Biochemist: The target is a bacterial HTH merR-type domain-containing protein.

Target sequence: MDQKQVFTTGEVAGLLHIHQTTVIDWAKKGFVKSYRTPGGHRRIEKESLLMFLHCHKMPIPAELESRNKPAENPALLEHRRPHIIR

Starting nanobody: QVQLVESVGGLVQPGDSLRLSCAASGPNFRIDESAWFRQVPGKEREFVSHITWNGKTRYADSVEGRFTISRDSAKRTVYLQMNTLAPEDTAAYYCAAAYTDDGSRRSTGSKASWGQGTLVTVSS

The predicted pose of the binder on its target:
């Protein structure tokens, strides 16, 4: 099941092969949407991260790809109504 | 549940302006971010413009100074004002949005939608 919707800054750094401090900086500057847990750890929202990666022409790791890629099959976008449970 | 519909593009001449719109419809949502991309057939989709969740705007170098992204939260619409169009701007233009579904009892985070695209042709 690879429908994870939030990632830690360490997980993002690992997936993109960059330093965690870079991911933290993106979040602090508001380039990607994030929130903090009660323990103080930051969670990066998947769809905002994907938007950022698309907007900067960065490679999208397979772990972050949705089941259907954006804009490569317009007919599938009509069926991409999210069914978020919980 | 959020559907994005781009305005009809068009055929224009070099130097013309054109404004694209992308309207989001559906119940109980908030648009967090919007972006525009374009694609020339046979080439990779390229970034055009982005407006972030906190209102920052960014543009591809090839359009900066000519294109402007804006949004109207009351109409749930994002716009791309394209000035000084050149044949190199000919492409299919796509809008994208990341949004939060505020009205669902089971809403659990951000979601995304992409438009179907609209063709802009700048004659040579």
């Amino acid at each position: 099941m690879d429908q994870k919707q939030v990632f830690t800054t360490g997980e993002v750094a690992g997936l993109l092969h960059i330093h965690q401090t870079t991911v933290i900086d993106w979040a602090k500057k508001g380039f990607v949407k994030s929130y903090r847990t009660p323990g103080g750890h930051r969670r990066i929202e998947k769809e905002s991260l994907l938007m950022f990666l698309h907007c900067h022409k960065m490679p999208i790791p397979a772990e972050l790809e949705s089941r259907n890629k954006p804009a490569e099959n317009p007919a599938l976008l009509e069926h991409r109504r999210p069914h978020i449970i919980r | 549940q959020v559907q994005l519909v781009e305005s009809v593009g068009g055929l224009v001449q070099p130097g013309d302006s054109l404004r694209l719109s992308c309207a989001a419809s559906g119940p109980n949502f908030r648009i967090d971010e919007s972006a525009w991309f374009r694609q020339v057939p046979g080439k990779e989709r390229e970034f055009v413009s982005h407006i972030t969740w906190n209102g920052k705007t960014r543009y591809a170098d090839s359009v900066e100074g000519r294109f402007t992204i804006s949004r109207d939260s009351a109409k749930r619409t994002v716009y791309l004002q394209m000035n000084t169009l050149a044949p190199e701007d000919t492409a299919a233009y796509y809008c994208a949005a990341a949004y939060t579904d505020d009205g669902s009892r089971r809403s659990t985070g951000s979601k995304a939608s992409w438009g179907q695209g609209t063709l802009v042709t700048v004659s040579s």

Structural biologist: All the structures and changes in binding discussed here are computed predictions, not measurements.

Biochemist: Numbering sequentially along each chain, the first trial is T108H, in the binder's CDR3. What happens?

Structural biologist: Predicted binding is about the same, so the start remains the working design. Thr108 has no steady target contact, and histidine only brushes the target's Lys33 and Glu45. The backbone of binder Gly109 gains a hydrogen bond to target Glu45, while binder Trp53 loses one to the backbone of target Gly30.

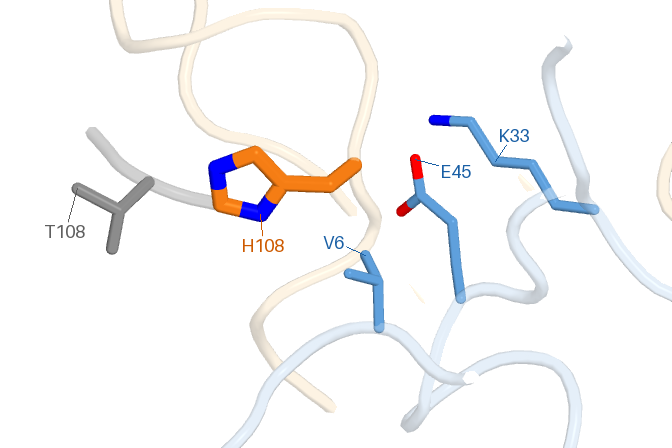
T108H near target Val6, Lys33 and Glu45, with the old binder laid onto the new pose, the old side chain gray, the new one orange and target residues blue. Each close-up shows one of several predicted models, with close polar atoms joined by dashes; the text goes by what most predictions agree on, which may be fewer bonds.

Biochemist: What about H50W in CDR2, with T108L?

Structural biologist: That pair ranks far worse. The binder's His50 rests against target Met51 and Cys55, and the variant cannot be placed reliably. Tryptophan may be too bulky there, though its effect is not separated from the leucine's.

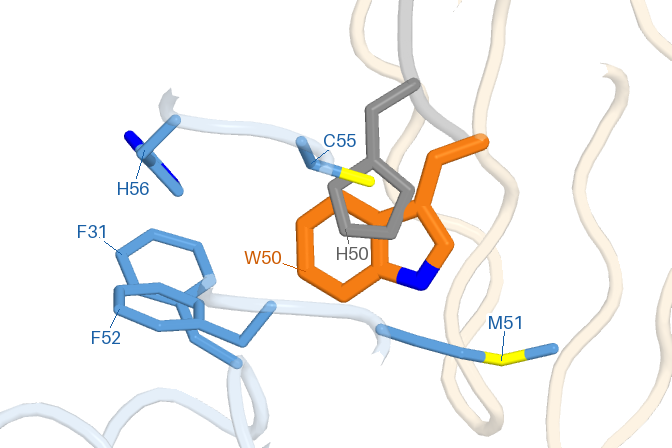
H50W beside target Phe31, Met51, Phe52, Cys55 and His56.

Biochemist: And R58G, also in CDR2?

Structural biologist: It is predicted to weaken binding greatly. The binder's Arg58 hydrogen-bonds to the backbone of target Cys55 and to target His56, which it also lies against. Glycine removes that whole side chain, and no convincing complex emerges, suggesting that the arginine is an anchor.

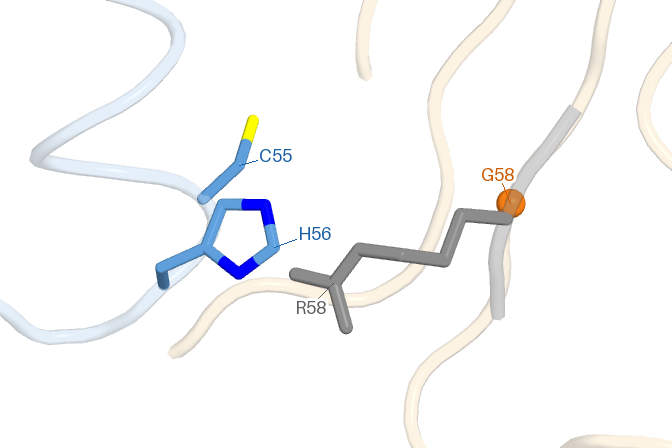
R58G laid onto the earlier pose, with target Cys55 and His56.

Biochemist: How do A98Y and T108M fare in CDR3?

Structural biologist: They give a predicted gain, and both enter the working design. Ala98 only grazes target Met51, whereas tyrosine hydrogen-bonds to the target's Glu45 and packs against its helix at Glu47 and Ser48. The binder shifts, so its Asp32 loses packing with target Lys33, and its Trp53 and Asn54 with target Gly30. Position 108 still makes no steady contact, so tyrosine is the likelier contributor, but it is not tested alone.

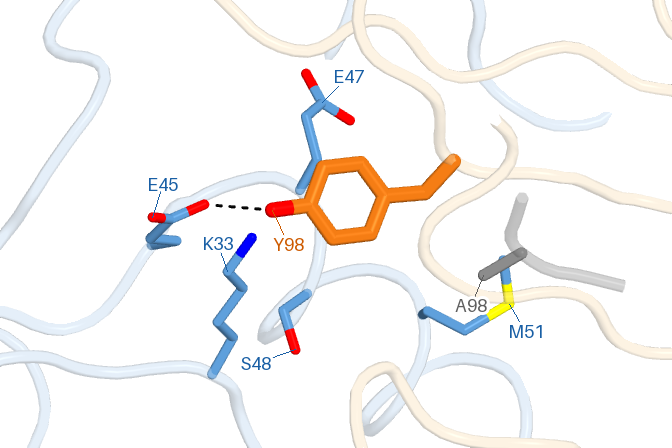
A98Y with target Lys33, Glu45, Glu47, Ser48 and Met51.

Biochemist: On that background, what comes of A35T in CDR1 with R58G?

Structural biologist: A large predicted loss, with no dependable binding arrangement. The binder's Ala35 lightly touches target Met51 and Cys55, while its Arg58 still engages Cys55 and His56. Losing the arginine could explain the result, as before, so this says little about threonine.

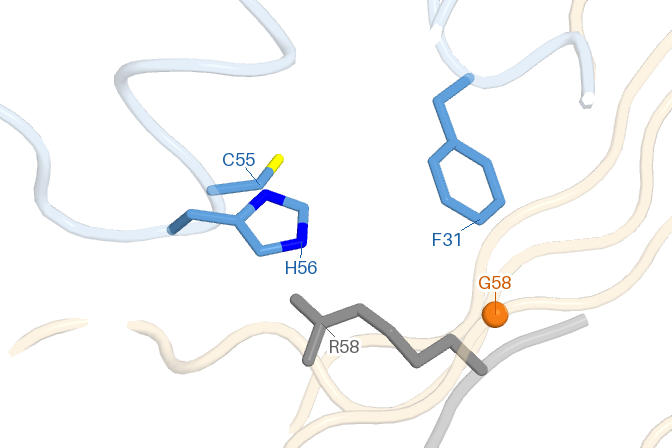
R58G near target Phe31, Cys55 and His56.

Biochemist: What about E33F in CDR1 and N54L in CDR2?

Structural biologist: The variant ranks far worse, and its placement is uncertain. The binder's Glu33 hydrogen-bonds to and packs against target Ser48, whereas its Asn54 just grazes target Gly30. Phenylalanine cannot make that hydrogen bond, a plausible cause, although the leucine may contribute.

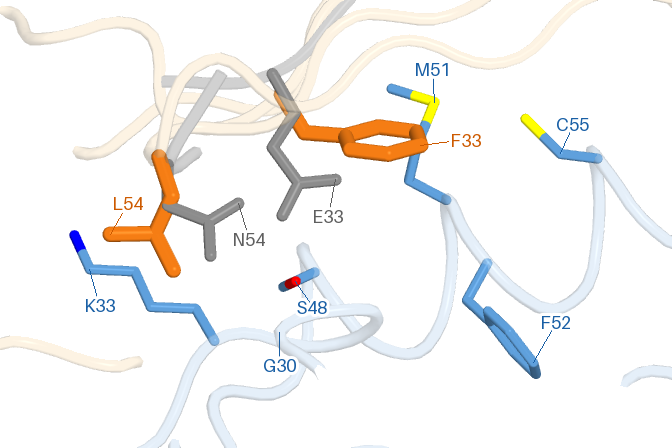
E33F and N54L laid onto the earlier pose, near target Gly30, Lys33, Ser48 and Met51.

Biochemist: And E33K alone?

Structural biologist: This replacement is predicted to weaken binding sharply, leaving no trustworthy pose. Glutamate can accept a hydrogen bond from target Ser48, which lysine cannot, and the reversed charge may also be unwelcome near the target's Lys33.

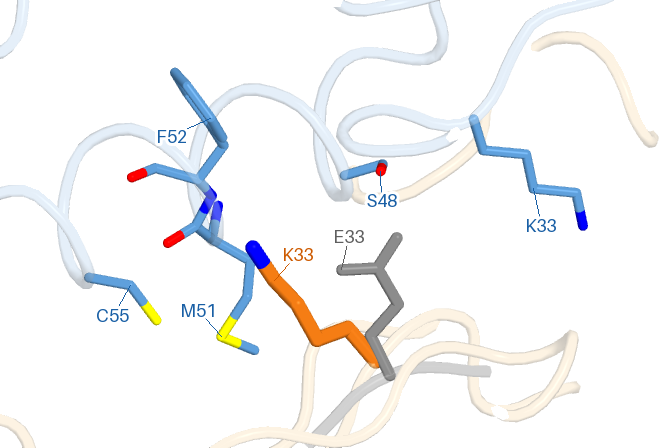
E33K laid onto the earlier pose, near target Lys33, Ser48 and Met51.

Biochemist: Back in CDR3, what do A97P and A112L do?

Structural biologist: They bring a large predicted loss. Binder Ala97 only skims target Met51, and binder Ala112 skims target Glu47 and Asn68, yet the variant has no reliable fit. Such light contacts do not explain it. Proline might distort the loop, or leucine might crowd the target.

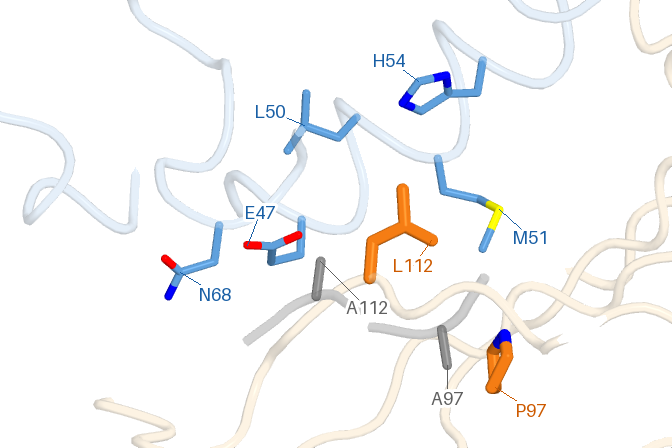
A97P and A112L with target Glu47, Leu50, Met51, His54 and Asn68.

Biochemist: How about A35S with W53H, in CDR1 and CDR2?

Structural biologist: Together they rank far worse, with no clear docking position. The binder's Ala35 lightly meets target Met51 and Cys55, and its Trp53 lies against target Lys33. Histidine offers that lysine a smaller ring, and serine puts a hydroxyl beside nonpolar side chains. Either could matter.

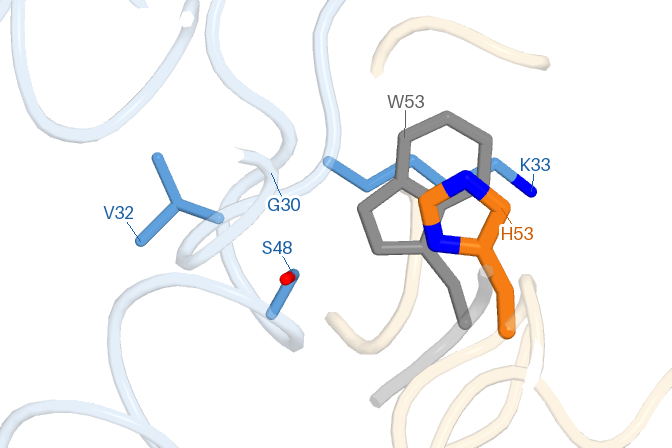
W53H laid onto the earlier pose, with target Gly30, Val32, Lys33 and Ser48.

Biochemist: What does Y98V do?

Structural biologist: It is predicted to strengthen binding, so Val98 joins Met108 in the working design. Valine gives up tyrosine's hydrogen bond to target Glu45 and its packing with Ser48, but keeps contact with Glu47 and adds Met51. The pose shifts, and the binder's framework Phe37 also meets target Met51. A compact nonpolar side chain may let the binder settle better around that methionine.

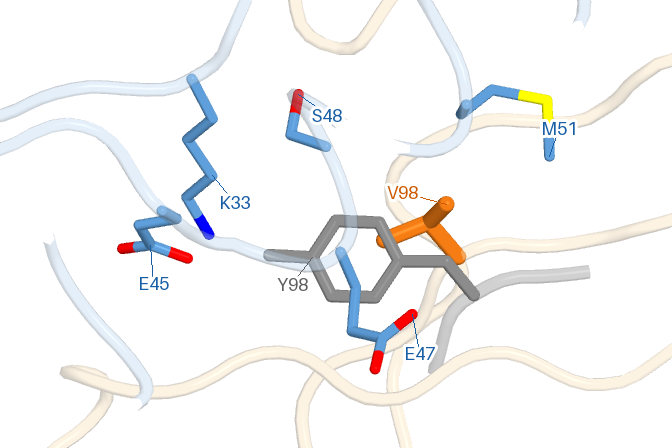
Y98V with target Lys33, Glu45, Glu47, Ser48 and Met51.

Biochemist: And G109M with S110T, further along CDR3?

Structural biologist: The ranking hardly moves, and neither is kept. The binder's Gly109 grazes target Glu45, while methionine finds no steady contact. Its Ser110 brushes target Gln5, Glu45, Glu47 and Ser48, and threonine merely adds a light touch on Lys33. Both positions seem peripheral in this pose.

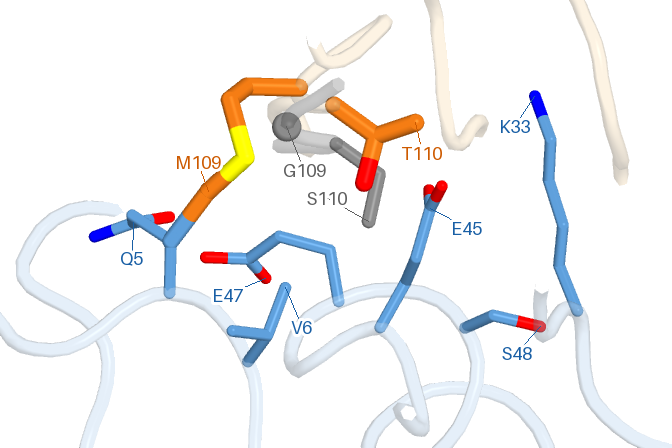
G109M and S110T near target Gln5, Lys33, Glu45, Glu47 and Ser48.

Biochemist: What about N54P and R58K in CDR2?

Structural biologist: The predicted loss is large, and the pose shifts. Proline keeps Asn54's packing against target Gly30 but loses its hydrogen bond to the backbone of target Lys29. Lysine still lies against target His56, but lacks arginine's hydrogen bonds to Cys55 and His56. Positive charge alone may be insufficient at binder position 58, though proline could share the blame.

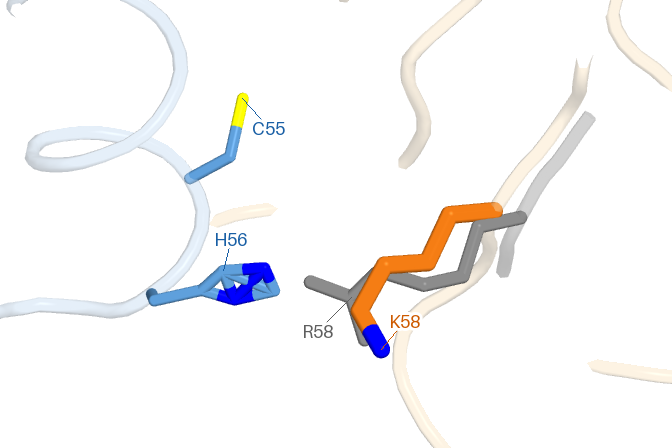
R58K beside target Cys55 and His56.

Biochemist: How does the trial of E33N with S110W turn out?

Structural biologist: It ranks far worse, and no credible complex is modelled. Asparagine is shorter than the binder's Glu33 and may not reach target Ser48. Tryptophan adds considerable bulk where binder Ser110 only skims the surface around target Glu45 and Glu47. The two effects cannot be separated.

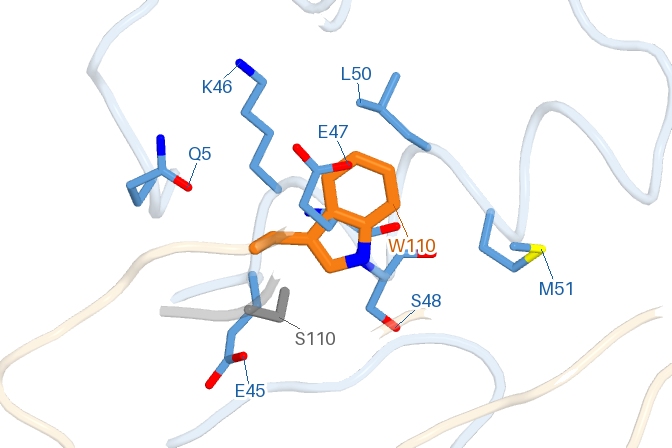
S110W laid onto the earlier pose, near target Gln5, Glu45, Glu47 and Ser48.

Biochemist: And N54S with K56L, both in CDR2?

Structural biologist: This pair ranks better, and both replacements enter the working design. Ser54 keeps the packing against target Gly30 and hydrogen-bonds to its backbone, where Asn54 bonds to that of target Lys29. Lys56 only grazes target Lys29 and Phe31, whereas leucine packs against Phe31, a natural partner for a nonpolar side chain. The binder's Thr52 also gains a hydrogen bond to the Gly30 backbone. Either replacement, or both, could account for the gain.

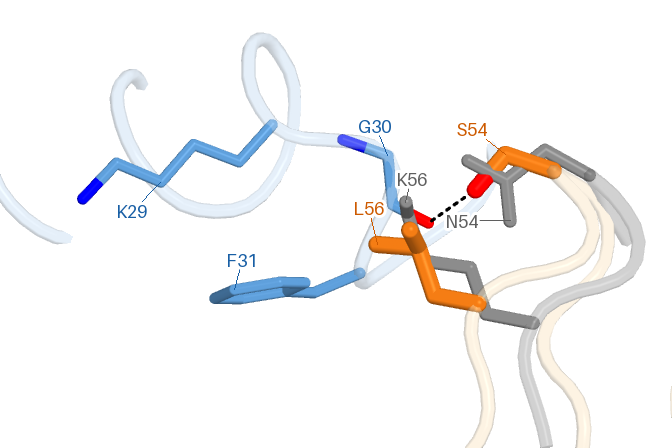
N54S and K56L with target Lys29, Gly30 and Phe31.

Biochemist: What happens with R58Y plus S107D in CDR3?

Structural biologist: They are predicted to weaken binding. Tyrosine rests on target Phe31, giving up arginine's hydrogen bonds to Cys55 and His56, and aspartate loses Ser107's faint contact with target Tyr35. The binder shifts, and its Trp53 loses a hydrogen bond to the backbone of target Gly30. This again fits an anchoring role for Arg58.

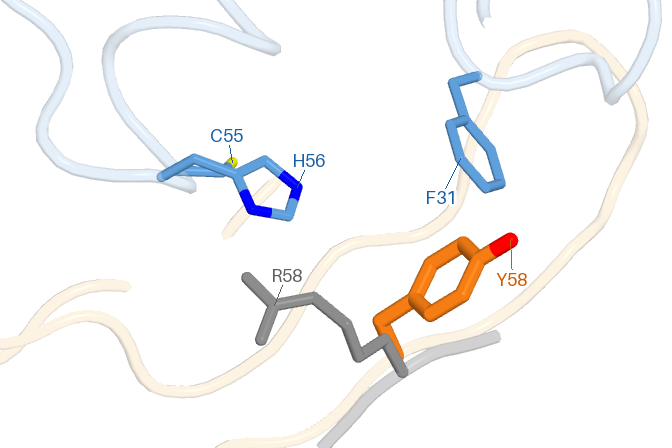
R58Y with target Phe31, Cys55 and His56.

Biochemist: What about E33L with A112Y?

Structural biologist: A large predicted loss follows, with the binding geometry unresolved. The binder's Glu33 now packs against target Ser48 and Met51, and leucine cannot preserve its hydrogen bond to the serine. Binder Ala112 sits against target Glu47, where tyrosine may not fit. Both are suspects.

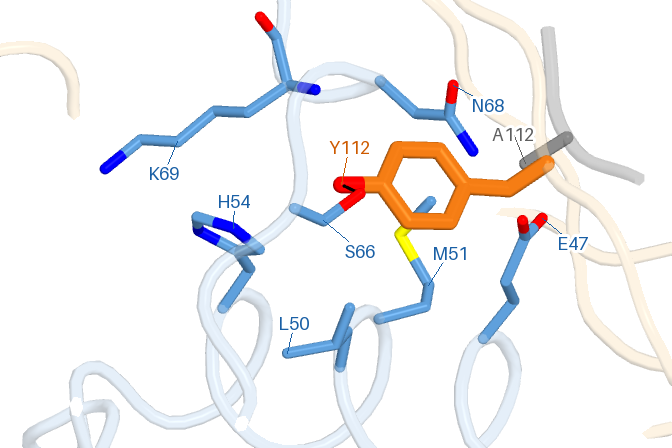
A112Y near target Glu47, Leu50, Met51, His54 and Asn68.

Biochemist: And A96M with G109Y in CDR3?

Structural biologist: That variant ranks worse. Methionine packs against target Met51 and His54, where Ala96 only brushes Met51. Tyrosine packs against target Gln5 and Val6, where Gly109 only brushes Gln5. The pose shifts, but the added contacts do not explain the loss.

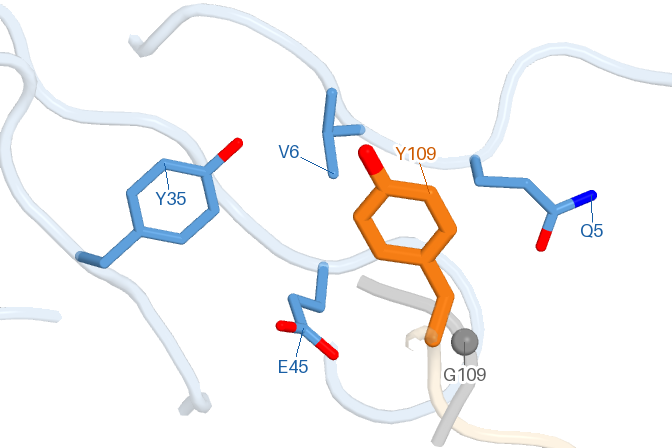
G109Y with target Gln5, Val6, Tyr35 and Glu45.

Biochemist: Which design is best overall?

Structural biologist: The one carrying N54S, K56L, A98V and T108M. It ranks far better than the start, with moderate confidence in its predicted interface.

Its sequence is: QVQLVESVGGLVQPGDSLRLSCAASGPNFRIDESAWFRQVPGKEREFVSHITWSGLTRYADSVEGRFTISRDSAKRTVYLQMNTLAPEDTAAYYCAAVYTDDGSRRSMGSKASWGQGTLVTVSS

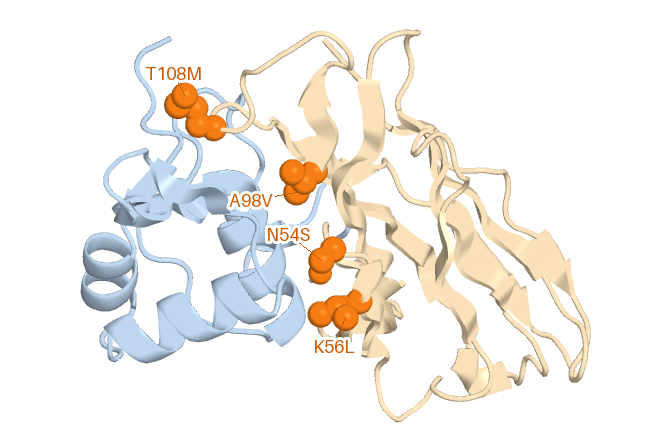
The whole final complex, with the target pale blue, the binder pale orange and side chains that differ from the start as orange spheres.

Biochemist: So what does this target want from a binder?

Structural biologist: The predictions favor two polar anchors on the binder: Glu33, hydrogen-bonding to target Ser48, and Arg58, bonding to target His56 and the Cys55 backbone. The target's helical patch of Met51, His54 and Cys55 is covered by small nonpolar binder residues, Ala35 and Val98, and by the rings of Phe37, Phe47, His50 and Trp114.

Along the target's Gly30 to Lys33 loop, they favor backbone hydrogen bonds from the binder's Thr52, Trp53 and Ser54, with nonpolar Leu56 against target Phe31. The binder's acidic Asp32 and Glu44 form salt bridges with target Lys33 and Lys57, respectively, while its small Ser110 and Ala112 meet target Glu45 and Glu47.

The clearest thing to avoid is replacing binder Glu33 or Arg58, since every variant that does so ranks worse. Extra bulk at binder positions 50 and 112 also looks unfavorable, though that evidence comes only from paired replacements. More contact is not always a predicted gain: at position 98, compact valine ranks better than a hydrogen-bonding tyrosine.